Biochemist: The target is the bacterial small ribosomal subunit protein bS20: MKKSKSVLKRVRQSEQRRLQNRSNVSRYKTEIKKLEHLIEEKNAEAARATLPSVVATIDKAASKQALSKNSASRKKSSLTRRVNSLA

The starting binder is a nanobody, numbered sequentially along its chain: QVQLQESGGGLVQAGGSLRLSCAASGSTSGIDWMGWYRQAPGKEREQVAGIESNGYIDYADSVKGRFTISRDNDTVYLQMNSLKPEDTAVYYCAADPEDPEYGGVLIEYWGQGTQVTVSS

Here is the predicted structure of the unmutated complex.
Amino acid sequence: MKKSKSVLKRVRQSEQRRLQNRSNVSRYKTEIKKLEHLIEEKNAEAARATLPSVVATIDKAASKQALSKNSASRKKSSLTRRVNSLA
Amino acid sequence: QVQLQESGGGLVQAGGSLRLSCAASGSTSGIDWMGWYRQAPGKEREQVAGIESNGYIDYADSVKGRFTISRDNDTVYLQMNSLKPEDTAVYYCAADPEDPEYGGVLIEYWGQGTQVTVSS
Repeated sequence: MKKSKSVLKRVRQSEQRRLQNRSNVSRYKTEIKKLEHLIEEKNAEAARATLPSVVATIDKAASKQALSKNSASRKKSSLTRRVNSLA
Repeated sequence: QVQLQESGGGLVQAGGSLRLSCAASGSTSGIDWMGWYRQAPGKEREQVAGIESNGYIDYADSVKGRFTISRDNDTVYLQMNSLKPEDTAVYYCAADPEDPEYGGVLIEYWGQGTQVTVSS
């Protein structure tokens, strides 16, 4: 049983959007984990150097709707405070 | 779809204590953050306290040392001591569950609110 061309195109487009969302989510989570690891090691210099790029990644995730604005704001604040506490 | 059920609000005299509870139920793939907001009449809603699944806790400056947040799985508590009239507000529970299909936190869930009134 073959499906219409328009149905097959919509199925492919929907799957591509799911894969892009998962990639966007994986990207910001990976960057957060990298920074959290540096914080746990008490590596203040590397953590401070890495924080701006992680903040930018979180902001990009929010603009791509992979993360809500409030969740992004809370996570940035949490990470910034944790990095600053490493003195 | 997550449902938040708040309890523990009420009327108390200044210097008193209240304990708020909020239980999350429904389909969750994990809740990264849970916390409390409050909104006094004529003011904007503000975050009071929050707790991440990794145990990191954050408090608003106005409640530090008086309020304690704690969490047991998908239930969050707010112990409010040394209450002041300025703490009078509707207190809202909020949660950031991960979407099981996309893995991200796309929607924040809110409780219906519980009134806390502190008389002088």

Where do they meet?

Structural biologist: On a basic, mostly helical surface of the target, plus its loop from Gln65 to Ser68. The binder's Trp33, Tyr37, Asp96 and Glu108 gather around target Arg74, while other binder carboxylates pair with target Arg18, Lys29, Lys75 and Arg81. All structures and binding outcomes here are computed, not measured.

Biochemist: Call the best design so far the template. In CDR3, Asp96 hydrogen-bonds to target Ser71 and forms a salt bridge with Arg74, while Leu106 rests against target Ala66. Which direction does binding move with Asp96→Val/Leu106→Ala?

Structural biologist: It stays about flat in the prediction, so the template stands. Val96 only grazes the old partners, but Ala106 makes a backbone hydrogen bond with target Gln65 and meets Leu67 and Ser68. Binder Asp99 also pairs with target Lys29. Such gains may offset the lost bridge.

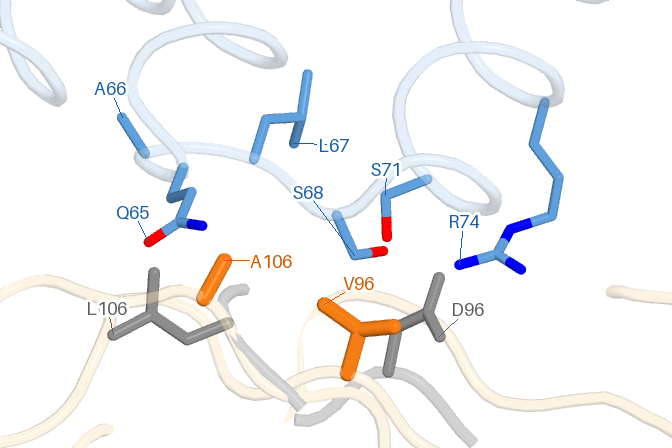
Asp96→Val/Leu106→Ala, with old side chains gray, new ones orange, and target residues, including Gln65, Ser71 and Arg74, blue. Only one of the repeated predictions is pictured each time, with dashes for its possible hydrogen bonds; the text goes by what most predictions agree on, which may be fewer bonds.

Biochemist: Binder Tyr102 lies against target Arg18 and Asn21. Changing it along with Asp96, is Asp96→Phe/Tyr102→Trp worth synthesizing for tighter binding?

Structural biologist: No, it is predicted to bind far worse. No reliable pose emerges, so there are no new contacts to read. Either larger side chain could be hard to accommodate.

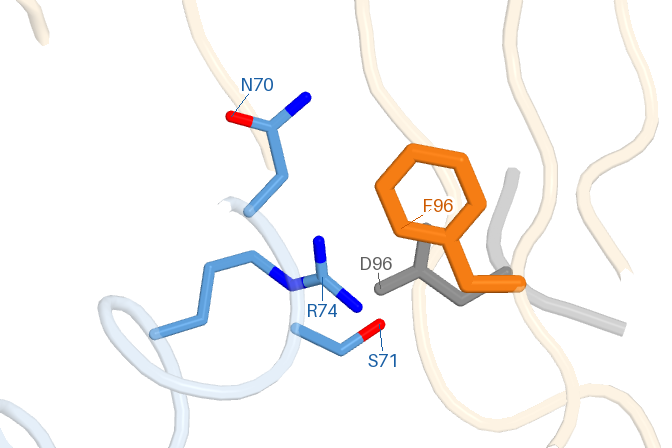
Asp96→Phe with target Asn70, Ser71 and Arg74.

Biochemist: Would Asp96→Tyr alone, replacing that partner of target Ser71 and Arg74, make the binder better?

Structural biologist: Probably not; it looks far worse, with no dependable modelled complex. Since the valine variant tolerates losing the charge, I suspect a ring is too bulky for the cluster around target Arg74.

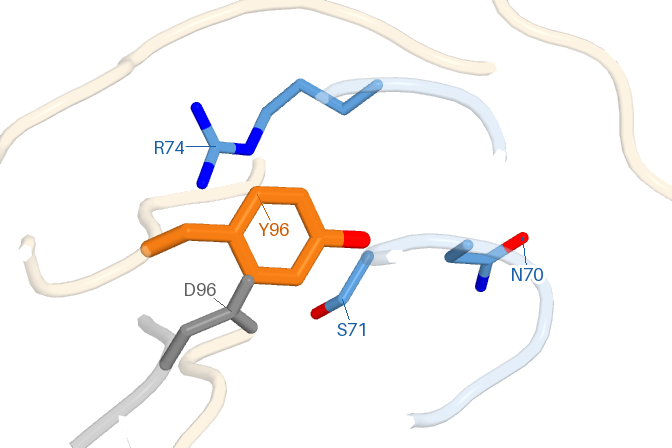
Asp96→Tyr with target Asn70, Ser71 and Arg74.

Biochemist: Tyr56 in CDR2 contacts target Ser78 and Arg82, and the backbone of Gly103 in CDR3 hydrogen-bonds to target Lys29. Does Tyr56→Gln/Gly103→Asn disrupt association?

Structural biologist: No, predicted association improves, and this becomes the template. The pose shifts: Gln56 keeps contact with target Arg82, and Asn103 brushes target Ser14 and Asn21. Binder Gln47 now reaches target Arg74, and binder Asp58 bonds to target Ser78. The reseating may explain the gain, but neither swap can take sole credit.

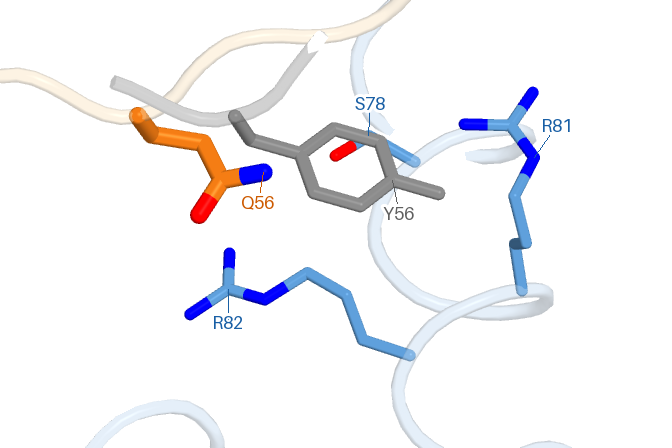
Tyr56→Gln with target Ser78, Arg81 and Arg82.

Biochemist: In this template, Tyr102 has no steady partner. Does Tyr102→Arg sacrifice binding strength?

Structural biologist: Yes, a great deal of predicted strength, and the binder's placement becomes uncertain. A positive charge near a basic surface may be awkward for the loop as it stands, though no contacts establish that.

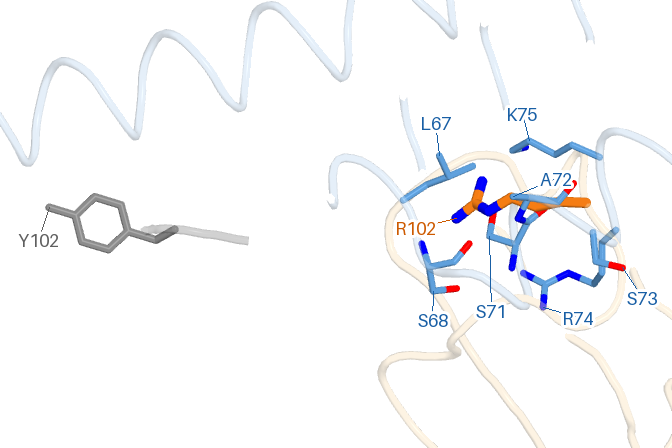
Tyr102→Arg laid onto the template's pose, with target residues including Leu67, Ser71 and Arg74.

Biochemist: Asp32 in CDR1 also lacks a consistent contact here. Which way does binding move with Asp32→Glu?

Structural biologist: Sharply downward in the prediction, with no trustworthy pose. The charge is unchanged, so the extra length may matter, but the template's contacts don't explain it.

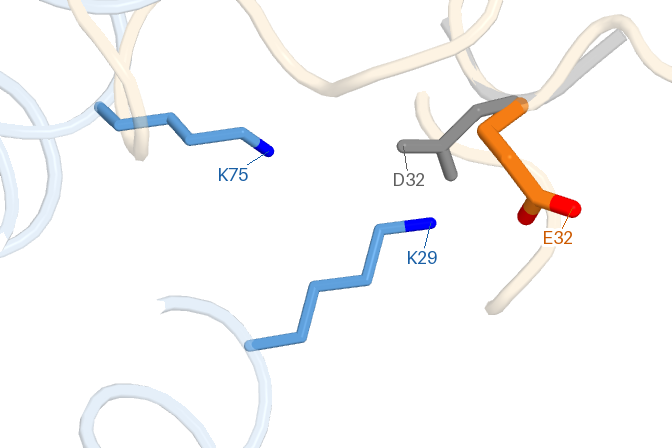
Asp32→Glu laid onto the template's pose, with target Lys29 and Lys75.

Biochemist: Its neighbour Trp33 lies against target Arg74. Is Trp33→Asp worth making if I want tighter binding?

Structural biologist: No, expect much weaker binding; the model finds no convincing arrangement. An indole offers arginine a broad, electron-rich face, which a small carboxylate apparently cannot replace despite its complementary charge.

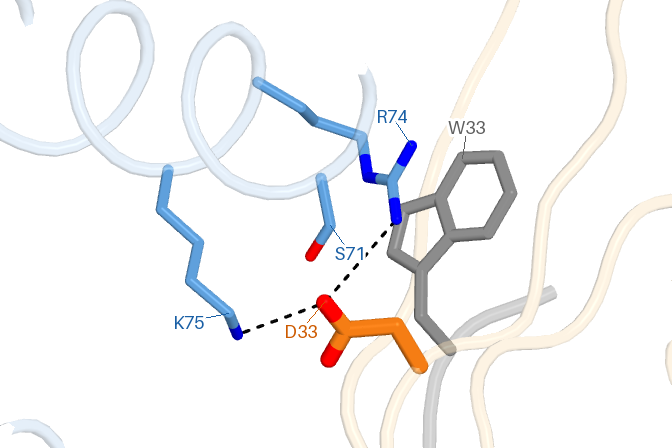
Trp33→Asp with target Ser71, Arg74 and Lys75.

Biochemist: Binder Leu106 now sits against target Gln65, Leu67 and Ser68. Would Leu106→Arg improve things?

Structural biologist: Probably not; computed binding looks unchanged, so leucine stays. Arg106 finds no lasting partner, but binder Ile107 settles against target Leu67 and Ser68, and binder Glu108 against Ser68. The neighbours seem to compensate.

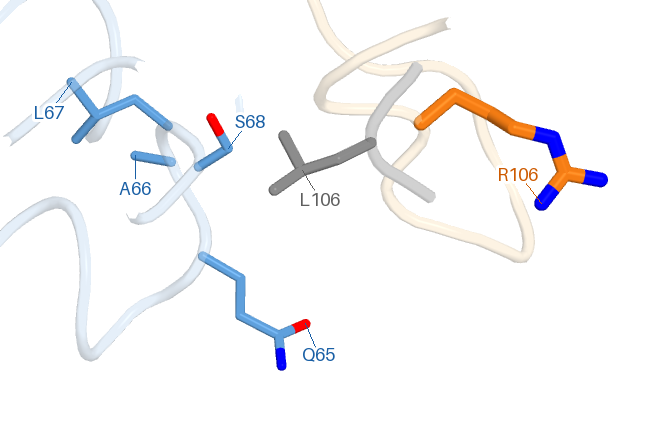
Leu106→Arg with target Gln65, Ala66, Leu67 and Ser68.

Biochemist: Binder Tyr102 still has no regular partner, and Asn103 only skims target Ser14 and Asn21. Does Tyr102→Arg/Asn103→Gly disrupt association?

Structural biologist: No, modelled association is promoted, and both swaps enter the template. In a shifted pose, Arg102 makes a backbone hydrogen bond to target Asn21, and Gly103 lightly touches target Arg18, Asn21, Arg22 and Val25. Binder Val105 meets target Asn21 and Ala66, and binder Leu106 bonds to Ala66, backbone to backbone. The same arginine fares badly beside Asn103, so glycine makes the difference, perhaps by letting the loop bend close to the helix.

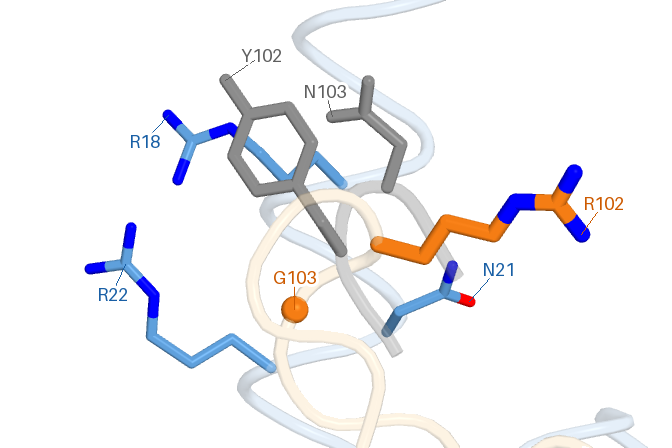
Tyr102→Arg/Asn103→Gly, the old binder laid onto the new pose, with target Arg18, Asn21 and Arg22.

Biochemist: Tyr109, at the end of CDR3, makes no stable target contact. Does Tyr109→Gln cost binding strength?

Structural biologist: No, predicted strength improves, and this variant is now the template. Gln109 has no steady partner either. Next door, Glu108 gains a hydrogen bond to target Ser68 and loses its salt bridge with Arg74. The effect seems indirect, and that trade doesn't clearly account for it.

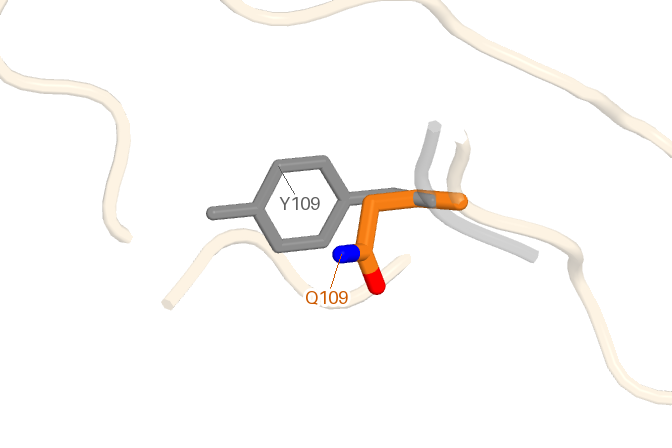
Tyr109→Gln, with no target residue near enough to draw.

Biochemist: Binder Gly103 brushes the target helix from Arg18 to Val25. Where does binding go with Gly103→Asn on this template?

Structural biologist: Far downward, by prediction. Asn103 makes a backbone hydrogen bond to target Asn21, but binder Arg102 loses its own, and binder Glu98 loses its bridge to target Lys29. Asparagine is acceptable beside Tyr102, so the need for glycine appears tied to Arg102.

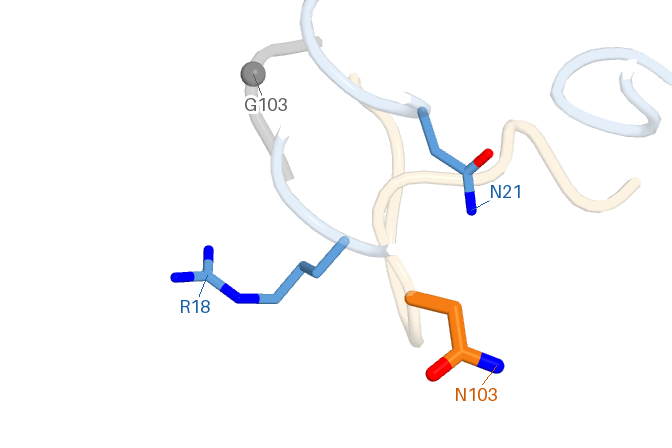
Gly103→Asn, the old binder laid onto the new pose, with target Arg18 and Asn21.

Biochemist: Asp58 in CDR2 touches and hydrogen-bonds to target Ser78, and forms a salt bridge with Arg81. Is Asp58→Asn worth synthesizing for affinity?

Structural biologist: Probably not; predicted binding is about the same, and the template keeps aspartate. Asn58 hydrogen-bonds to target Arg81, while binder Glu52 and Asn54 gain bonds to target Ser78 and Glu36, respectively. Hydrogen bonds seem able to stand in for this charge pair.

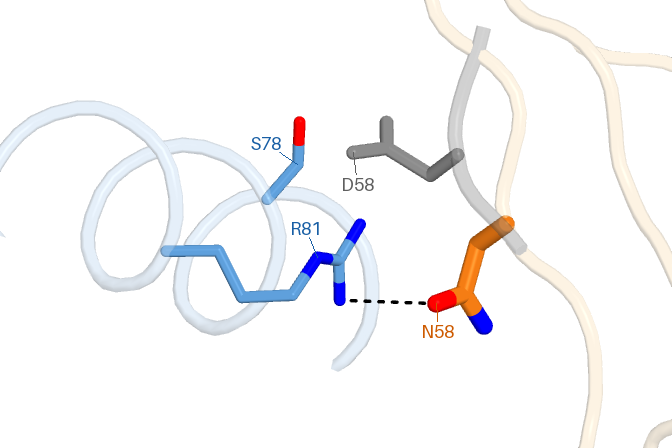
Asp58→Asn with target Ser78 and Arg81.

Biochemist: Binder Val105 contacts target Asn21 and Ala66, while Leu106 bonds to the target backbone at Ala66 and leans on Leu67. Would Val105→Gln/Leu106→Pro make a better binder?

Structural biologist: Probably not; the prediction is far worse. Gln105 bonds to target Gln65, and Pro106 lies along target Ala66 to Ser68, but the backbone bonds from binder positions 102 and 106 disappear. Proline lacks an amide hydrogen and stiffens the loop, which could be responsible, though Gln105 may contribute.

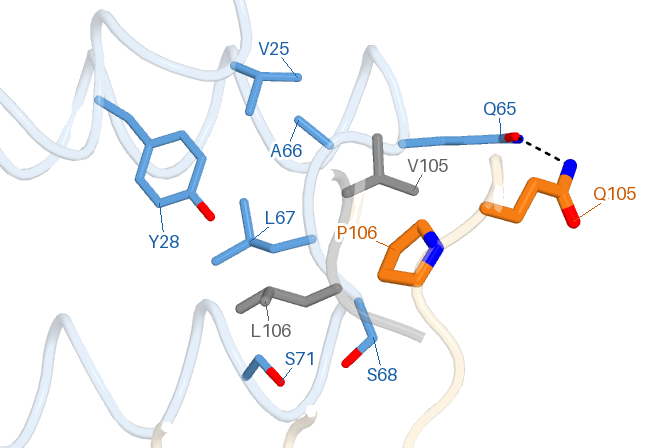
Val105→Gln/Leu106→Pro with target residues including Val25, Tyr28 and Gln65 to Ser68.

Biochemist: Binder Asp58 and Asp96 pair with target Arg81 and Arg74, respectively. Does Asp58→Leu/Asp96→Lys disrupt association?

Structural biologist: Yes, severely in the model, which cannot place the binder with confidence. Removing both carboxylates and putting a long, positive side chain near target Arg74 probably spoils the charge match, but the swaps' effects can't be separated.

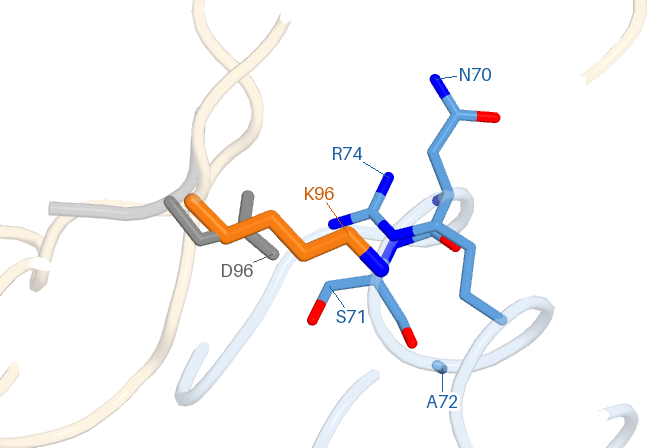
Asp96→Lys laid onto the template's pose, with target Asn70, Ser71, Ala72 and Arg74.

Biochemist: With binder Asp58 at target Ser78 and Arg81, and binder Val105 at target Asn21 and Ala66, does Asp58→Glu/Val105→Gly sacrifice strength?

Structural biologist: Yes, the computed loss is large. Glu58 keeps the bridge to target Arg81 and bonds to Ser77, while Gly105 scarcely reaches target Val25 and Ala66. Binder Glu108 leaves target Ser68 for Arg74, and binder Glu52 pairs with target Lys75. Losing valine's packing may outweigh those added salt bridges, although the longer acid could also be at fault.

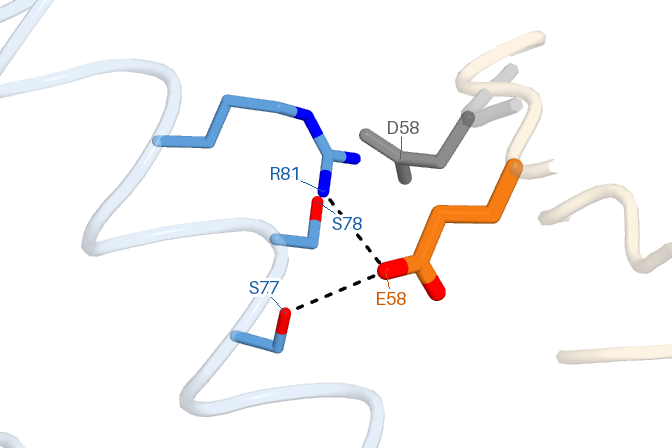
Asp58→Glu with target Ser77, Ser78 and Arg81.

Biochemist: Pro100 in CDR3 just grazes target Arg18. Which direction does binding take with Pro100→Arg?

Structural biologist: Steeply downward, as modelled. Arg100 holds no consistent contact, so the contacts offer little explanation. Proline may be shaping the loop, or target Arg18 may repel the new charge.

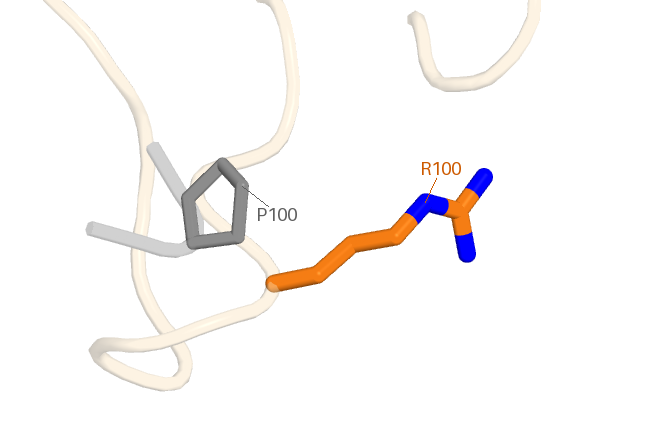
Pro100→Arg, with no target residue close enough to show.

Biochemist: Which design comes out best overall?

Structural biologist: The one carrying Tyr56→Gln/Tyr102→Arg/Tyr109→Gln, which has a confidently modelled interface and is predicted to bind far better than the start: QVQLQESGGGLVQAGGSLRLSCAASGSTSGIDWMGWYRQAPGKEREQVAGIESNGQIDYADSVKGRFTISRDNDTVYLQMNSLKPEDTAVYYCAADPEDPERGGVLIEQWGQGTQVTVSS

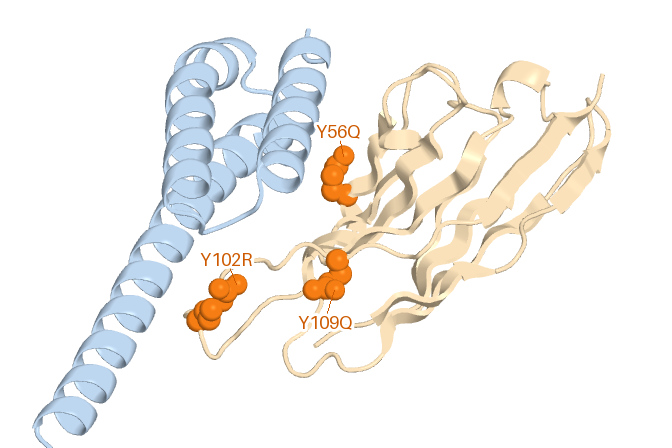
The whole complex, target pale blue and binder pale orange, with Gln56, Arg102 and Gln109 as orange spheres.

Biochemist: So what does this target want from a binder?

Structural biologist: The predictions favor a close fit around target Arg74, supplied by the binder's aromatic Trp33, along with Tyr37, Gln47 and a compact residue at 96. Binder acids complement the basic helices: Asp32, Asp58, Asp96 and Glu98 pair with target Lys75, Arg81, Arg74 and Lys29, respectively. Not every bridge looks essential, since variants with Asn58 or Val96 hold level.

In CDR3, they favor Pro100, glycine at 103 when 102 is arginine, nonpolar packing from Val105, and contact with the target loop around binder position 106, where the side chain can vary. Glutamine is preferred to tyrosine at 109 and suits 56, though its own contribution there is unresolved.

They argue against an aromatic ring at 96, aspartate at 33, glutamate at 32, arginine at 100, and Arg102 beside Asn103. The pairs Leu58/Lys96, Gln105/Pro106 and Glu58/Gly105 are also disfavored. Even on this basic surface, side-chain size and loop shape appear to matter alongside charge.